Mutants of a minibinder against a Clostridium DUF1540 protein

The target is a DUF1540 domain-containing protein from Clostridium.

Target sequence: MGIEFEASNFSKVADKLHGCCLSEDVCGSCEANNCLIKYGKDCIKYCMINKVSGVLDGYKNIPLMDTKVYDELMVIEGIADILKTCKNCSENHYENCIINILRNCYEIILTGHEQEYKGSTLLYLSELKENNPELSDKIFARFMAK

Starting binder sequence: MERYIRPVPVEVSGRPRIIVILLHLVPARAEADLEAFLATQRRQFSAAELEEIRTQVLARLAQ

Structure prediction before any mutation:
Amino acid sequence: MGIEFEASNFSKVADKLHGCCLSEDVCGSCEANNCLIKYGKDCIKYCMINKVSGVLDGYKNIPLMDTKVYDELMVIEGIADILKTCKNCSENHYENCIINILRNCYEIILTGHEQEYKGSTLLYLSELKENNPELSDKIFARFMAK
Amino acid sequence: MERYIRPVPVEVSGRPRIIVILLHLVPARAEADLEAFLATQRRQFSAAELEEIRTQVLARLAQ
């Protein structure tokens, strides 16, 4: 099966996403069209069920209307985990890859915009450091602690 | 686009939080957007905590 990596890593990734979830009691509703974490959870669930590593139109459907207060440390842990999980995606950094979708969800929470990933975590964090030095250092610390 | 996602790191009761909020580019409208947002957060935060958030976001907007 060409999904061995995907199955074990997807379960870990889903757990980290859940760690960022505020719950419906806090949010009042739980809709993928206005929650970056719910959207990410739906995408990873789709990949796990269908044994695929990408979501058709997954990137273009990332919600832009998420408004809430997240635990910063949990989101930093999430993006550090996603950066550590990325293997052999460097040659096919297509926008609908599940890893790309999830990294974009986390970075929108953290920075408000998307940032190109060119296959190197160190380059990604170096470029992030230009405008977000404290955030980049926090992500790097969590990334290295693995 | 007249409103933008502006993640704002804040500290609330000693815990680091990040606020994902849609704020207008015009400062007076951004302050109205902040008040509308804070009204939606009463289930999660006390009045004192909401004041911590308001103060820190307003300080960020002044930059």

Every structure and effect described here rests on computational prediction rather than measurement.

1. Q: In the starting design, the first parent, binder I18 on strand 2 makes a backbone hydrogen bond with target Y70 and packs against target Y70, E72, I109 and L110. Predict the effect of I18Y on complex formation.
A: Complex formation is predicted to be disfavoured, so the parent stays. The mutant has no reliable placement on the target; tyrosine may be too bulky for this site.

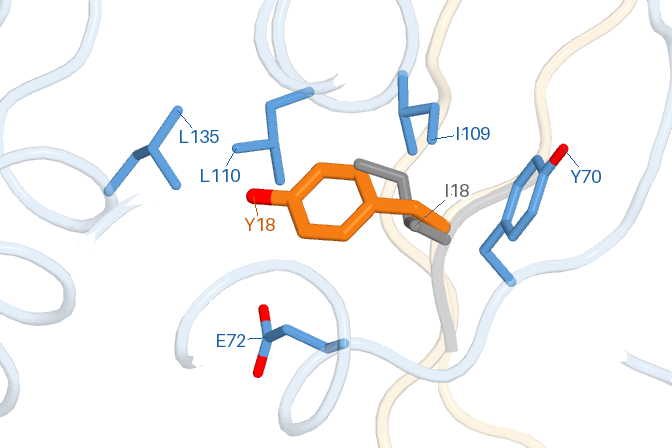
I18Y near target Y70, E72, I109 and L110, with the old side chain gray, the new one orange and target residues blue. Dashes in these pictures mark polar contacts in a single prediction; the text counts only contacts that most of the models share.

2. Q: Binder R15, on strand 2, forms a salt bridge with target D71. Where does R15E land relative to the parent?
A: On par in the prediction, and it is not kept. Glutamate finds no lasting partner, and binder I18 stops packing against target Y70. Even charge reversal is tolerated, suggesting that the salt bridge contributes little.

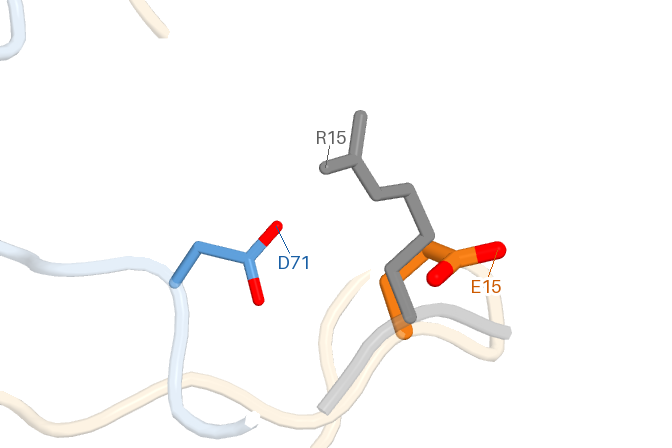
R15E beside target D71.

3. Q: Binder P16, on strand 2, pairs its backbone with target E72 and touches target E72 and L73. Would P16V bind any differently from the parent?
A: No, predicted binding is essentially the same, and the parent stays. Valine keeps both E72 interactions but loses L73, while binder I18 loses packing against target Y70 and L110. Another compact, nonpolar residue apparently serves here.

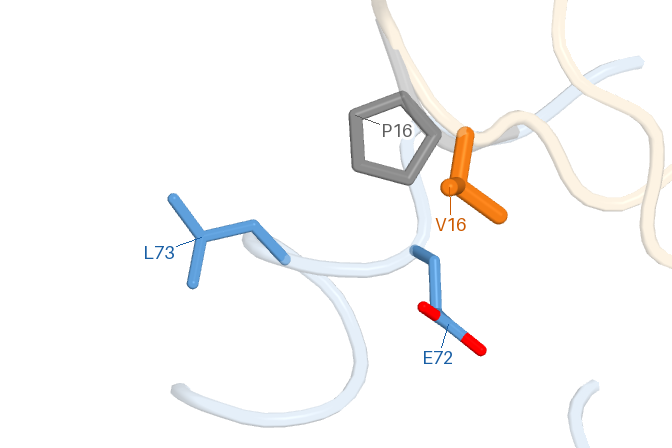
P16V beside target E72 and L73.

4. Q: Binder I18 lies against target Y70, E72, I109 and L110. What does I18V do to binding?
A: Nothing notable is predicted, and isoleucine stays. Valine retains the backbone bond and the Y70 and E72 packing but no longer reaches I109 or L110, so those contacts seem dispensable.

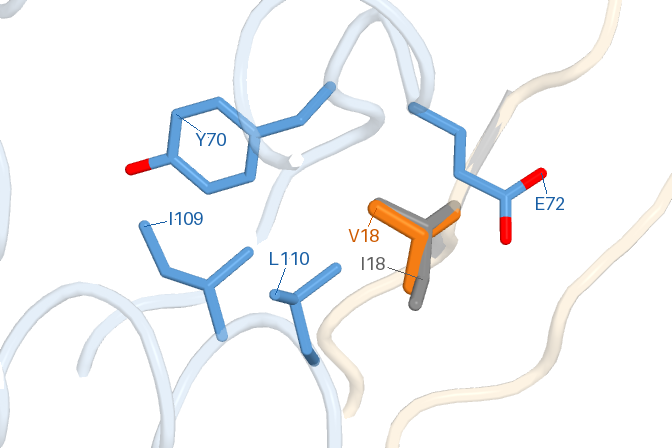
I18V among target Y70, E72, I109 and L110.

5. Q: Binder V20, on strand 2, pairs its backbone with target K68 and touches target D66, Y70 and I109. Predict the effect of V20R on complex formation.
A: Complex formation is predicted to be strongly favoured, and this mutant becomes the parent. Arginine keeps the K68 pairing, packs against target Y70, I108 and I109, and hydrogen-bonds to the backbones of target L64, D66 and I108. Its long reach and ability to donate bonds to several carbonyls probably explain the gain. Elsewhere, binder R15 gains packing on target D71 and binder Q41 on target V69, while binder I5 loses target L64 and binder P7 and I18 lose target I109.

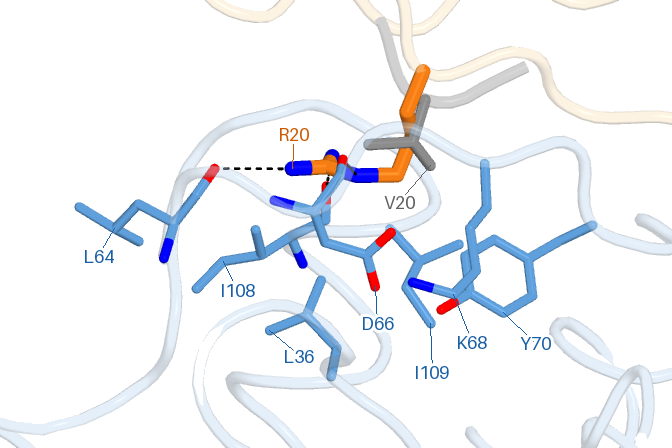
V20R among target L64, D66, K68, Y70, I108 and I109.

6. Q: Binder F37, on helix 1, rests on target V69. Where does F37T land relative to the parent, which now carries V20R?
A: It is predicted to be level and is set aside. Threonine only grazes target T67, while binder R20 adds contacts with target T67 and I109, and binder I18 regains I109. The aromatic ring appears unnecessary.

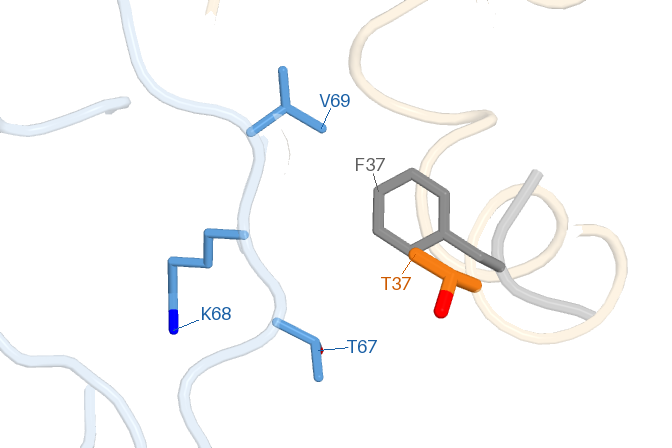
F37T near target T67, K68 and V69.

7. Q: Binder P16 sits against target E72 and L73. Would P16D bind any differently from the parent?
A: Yes, it is predicted to bind far more weakly and is dropped. No dependable complex emerges. Aspartate may be repelled by target E72, and it gives up proline's nonpolar surface.

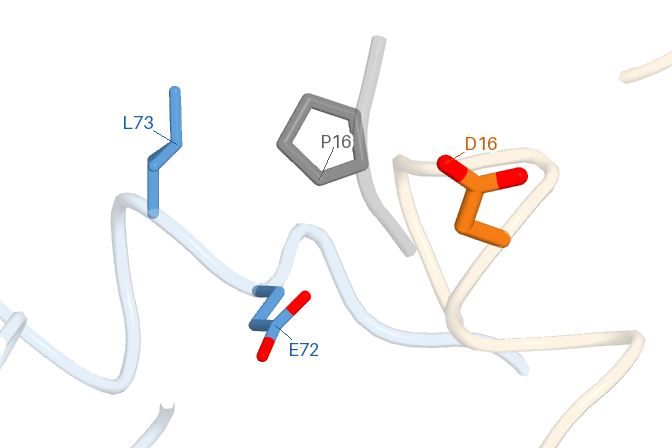
P16D laid onto the parent's pose, beside target E72 and L73.

8. Q: Binder Q44, in a loop, touches target V26. What does Q44V do to binding?
A: It weakens predicted binding, so glutamine stays. Valine still touches V26 and binder I18 regains target I109, but binder F37 and Q41 lose target V69, and binder R15 loses packing on target D71. A branched side chain may shift the loop away from V69.

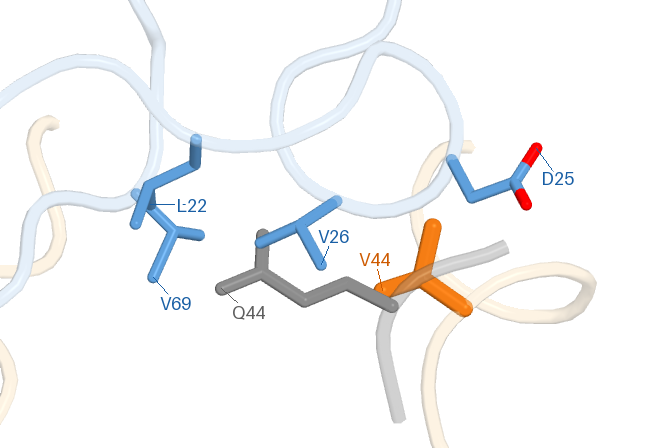
Q44V near target D25, V26 and V69.

9. Q: Binder Q41, in the same loop, leans on target V69. Predict the effect of Q41S on complex formation.
A: Complex formation is predicted to be disfavoured, and the parent stands. Serine makes no consistent contact, and binder R15 loses packing on target D71, although binder R20 picks up target L36 and D66. Serine is probably too short to reach V69.

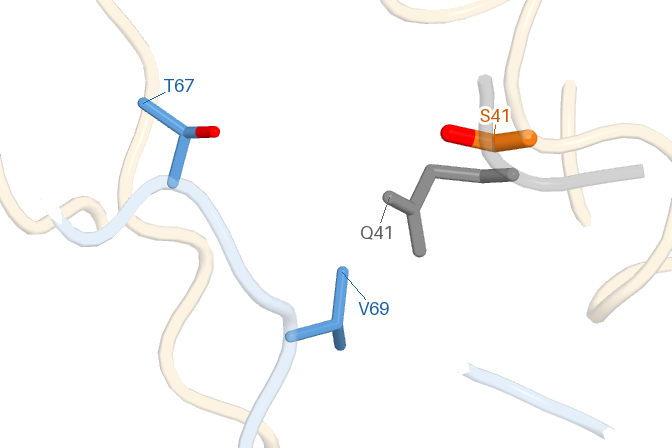
Q41S near target T67 and V69.

10. Q: Binder F37 contacts target V69 from helix 1. Where does F37S land relative to the parent?
A: About even in the prediction, and it is not adopted. Serine has no stable target contact, and binder R15 loses packing on target D71, while binder R20 adds contacts with target T67 and I109. As with threonine, removing the ring seems to cost little.

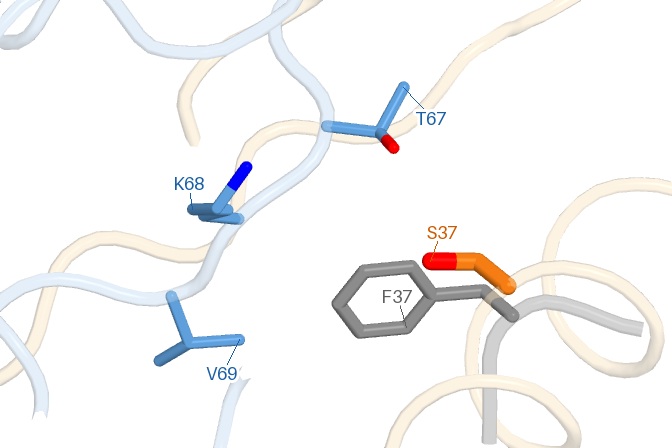
F37S near target T67, K68 and V69.

11. Q: Binder A47, on helix 2, has no persistent target contact. Would A47P bind any differently from the parent?
A: No, essentially no difference is predicted, and alanine stays. Proline also makes no lasting contact. It often disrupts helices, but may be tolerated this near the start of one.

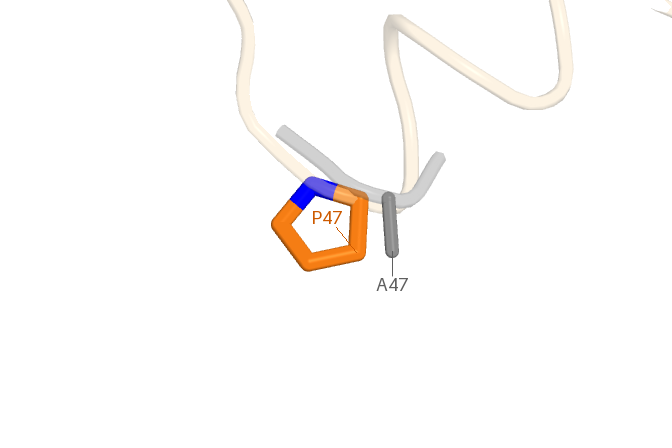
A47P, with no target residue close enough to draw.

12. Q: Binder P16 packs against target E72 and L73 and shares a backbone bond with E72. What does P16W do to binding?
A: It greatly weakens predicted binding and is discarded. The mutant cannot be placed with confidence. The large indole plausibly crowds a site that accepts proline or valine.

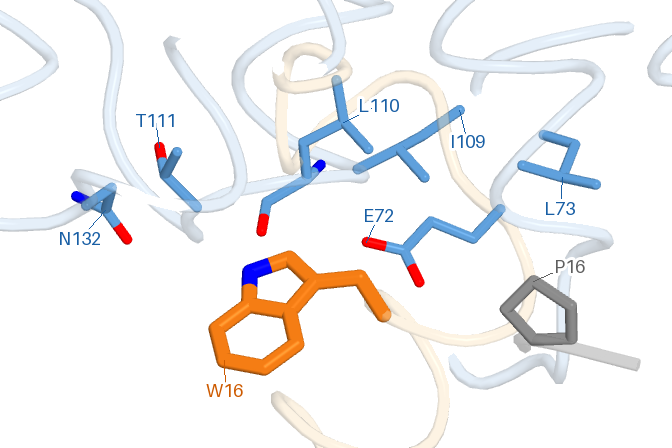
P16W laid onto the parent's pose, near target E72, L73, I109, L110 and T111.

13. Q: Binder P16 offers target E72 and L73 a small nonpolar ring. Predict the effect of P16H on complex formation.
A: Complex formation is predicted to be strongly disfavoured, so proline remains. The binding geometry is uncertain, but histidine may be too large and polar here.

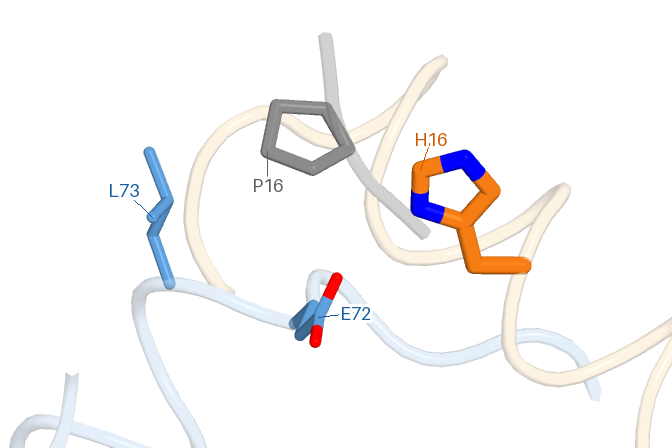
P16H laid onto the parent's pose, beside target E72 and L73.

14. Q: Binder I19, on strand 2, packs against target V69. Where does I19A land relative to the parent?
A: Above it in the prediction, so I19A joins V20R in the parent. Alanine still touches V69. Binder R17 now reaches target Y70 and binder Q44 hydrogen-bonds to the V69 backbone, though binder R15 loses packing on target D71. The smaller side chain may let its neighbours settle closer to the target strand.

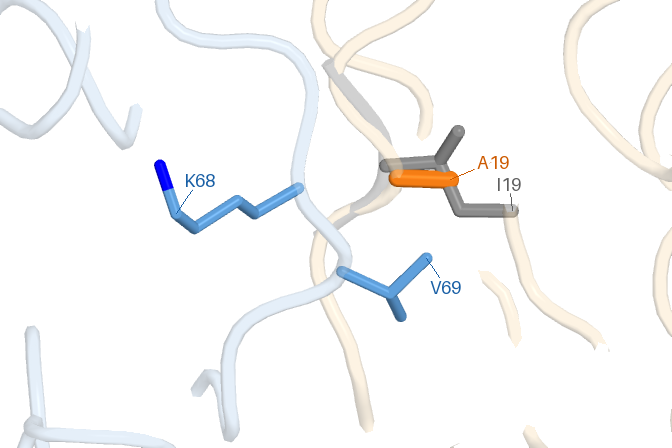
I19A beside target K68 and V69.

15. Q: In this parent, binder I18 pairs its backbone with target Y70 and touches target E72 and L110. Would I18W bind any differently?
A: Yes, much weaker binding is predicted, and the mutant is dropped. No trustworthy bound arrangement appears. Together with tyrosine and valine, this suggests room for a branched aliphatic side chain but not a large aromatic one.

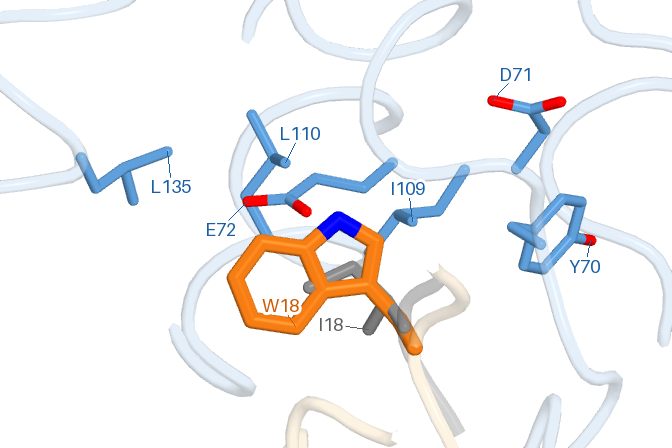
I18W among target Y70, E72, I109 and L110.

16. Q: Binder M1, in the N-terminal loop, makes no regular target contact. What does M1S do to binding?
A: Predicted binding holds steady, and the parent is unchanged. Serine does not engage the target either, which likely explains the indifference.

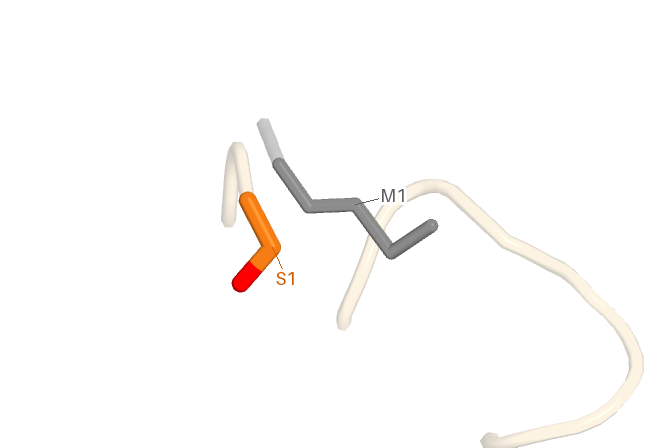
M1S, with no target residue close enough to draw.

17. Q: Binder R20 hydrogen-bonds to the backbones of target L64, D66, I108 and I109, pairs with target K68, and packs against target Y70, I108 and I109. Predict the effect of R20H on complex formation.
A: Complex formation is predicted to be disfavoured, so arginine stays. Histidine keeps the D66, K68 and I109 interactions and touches target T67, but loses L64, Y70 and I108. It probably lacks the length and donor groups to span the site.

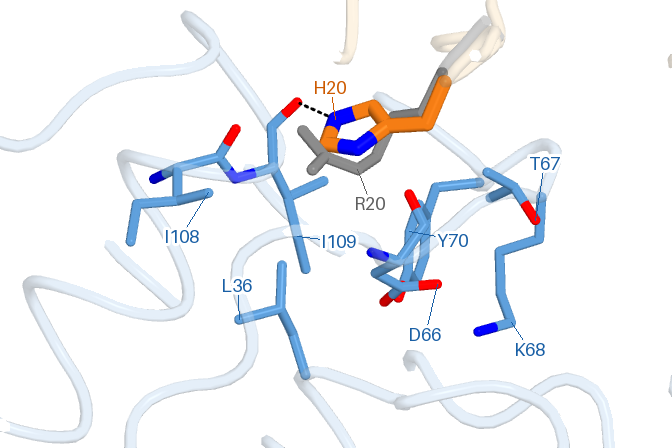
R20H among target D66, T67, K68, Y70, I108 and I109.

18. Q: Binder L22, on strand 2, rests against target M65. Where does L22S land relative to the parent?
A: It is predicted to be on par and is not carried forward. Serine just brushes target M65 and T67, while binder F37 gains target T67 and K68. The leucine contact appears peripheral.

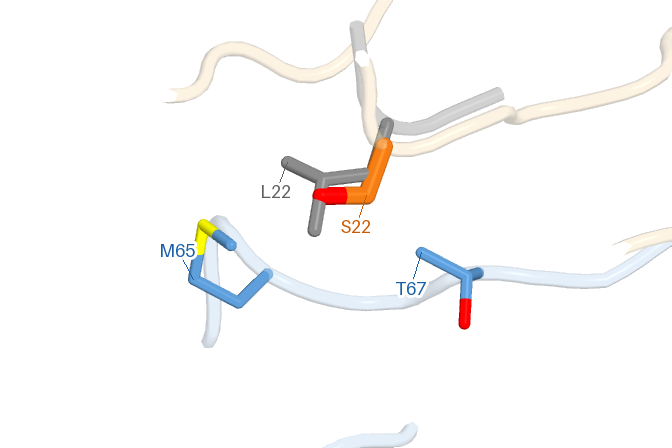
L22S near target M65 and T67.

19. Q: Binder P16 still pairs with target E72 and contacts target E72 and L73. Would P16Y bind any differently from the parent?
A: Yes, it is predicted to bind far more weakly, and the parent stays. No convincing complex is modelled. Like tryptophan and histidine, tyrosine probably exceeds the available space.

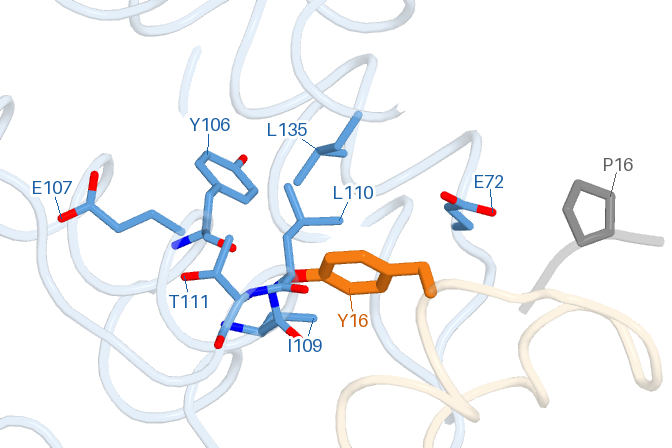
P16Y laid onto the parent's pose, near target E72, Y106, E107, I109 and L110.

The best design is V20R/I19A, which has a confidently modelled interface and is predicted to bind far better than the start.

Final binder sequence: MERYIRPVPVEVSGRPRIARILLHLVPARAEADLEAFLATQRRQFSAAELEEIRTQVLARLAQ

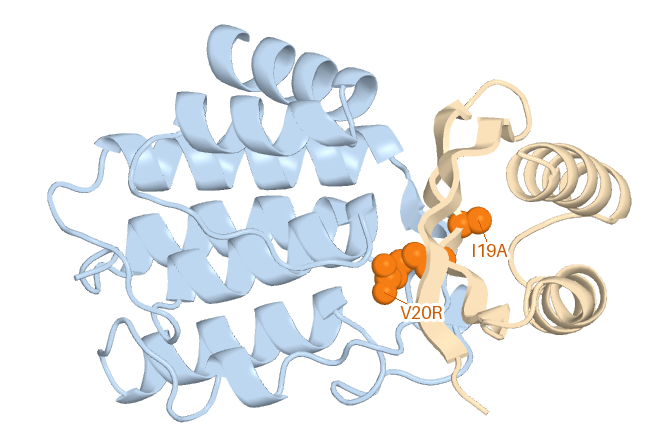
The final complex, with the target pale blue, the binder pale orange and the V20R/I19A side chains as orange spheres.

Against this target, the predictions favour a binder strand whose positions 16, 18 and 20 pair with the backbones of target E72, Y70 and K68. Arginine at binder position 20 gives the largest gain, apparently by bridging backbone carbonyls around target L64, D66, I108 and I109. Binder positions 16 and 18 suit compact nonpolar residues: proline at 16 and isoleucine at 18, with valine tolerated at either in the starting design. Around target V69, the predictions prefer a small alanine at binder position 19 and glutamines at 41 and 44.

They disfavour aromatic rings at binder positions 16 and 18, aspartate at 16, and the shorter side chains tried at 20, 41 and 44. Binder positions 1, 15, 22, 37 and 47 accept the mutations tried with little predicted effect.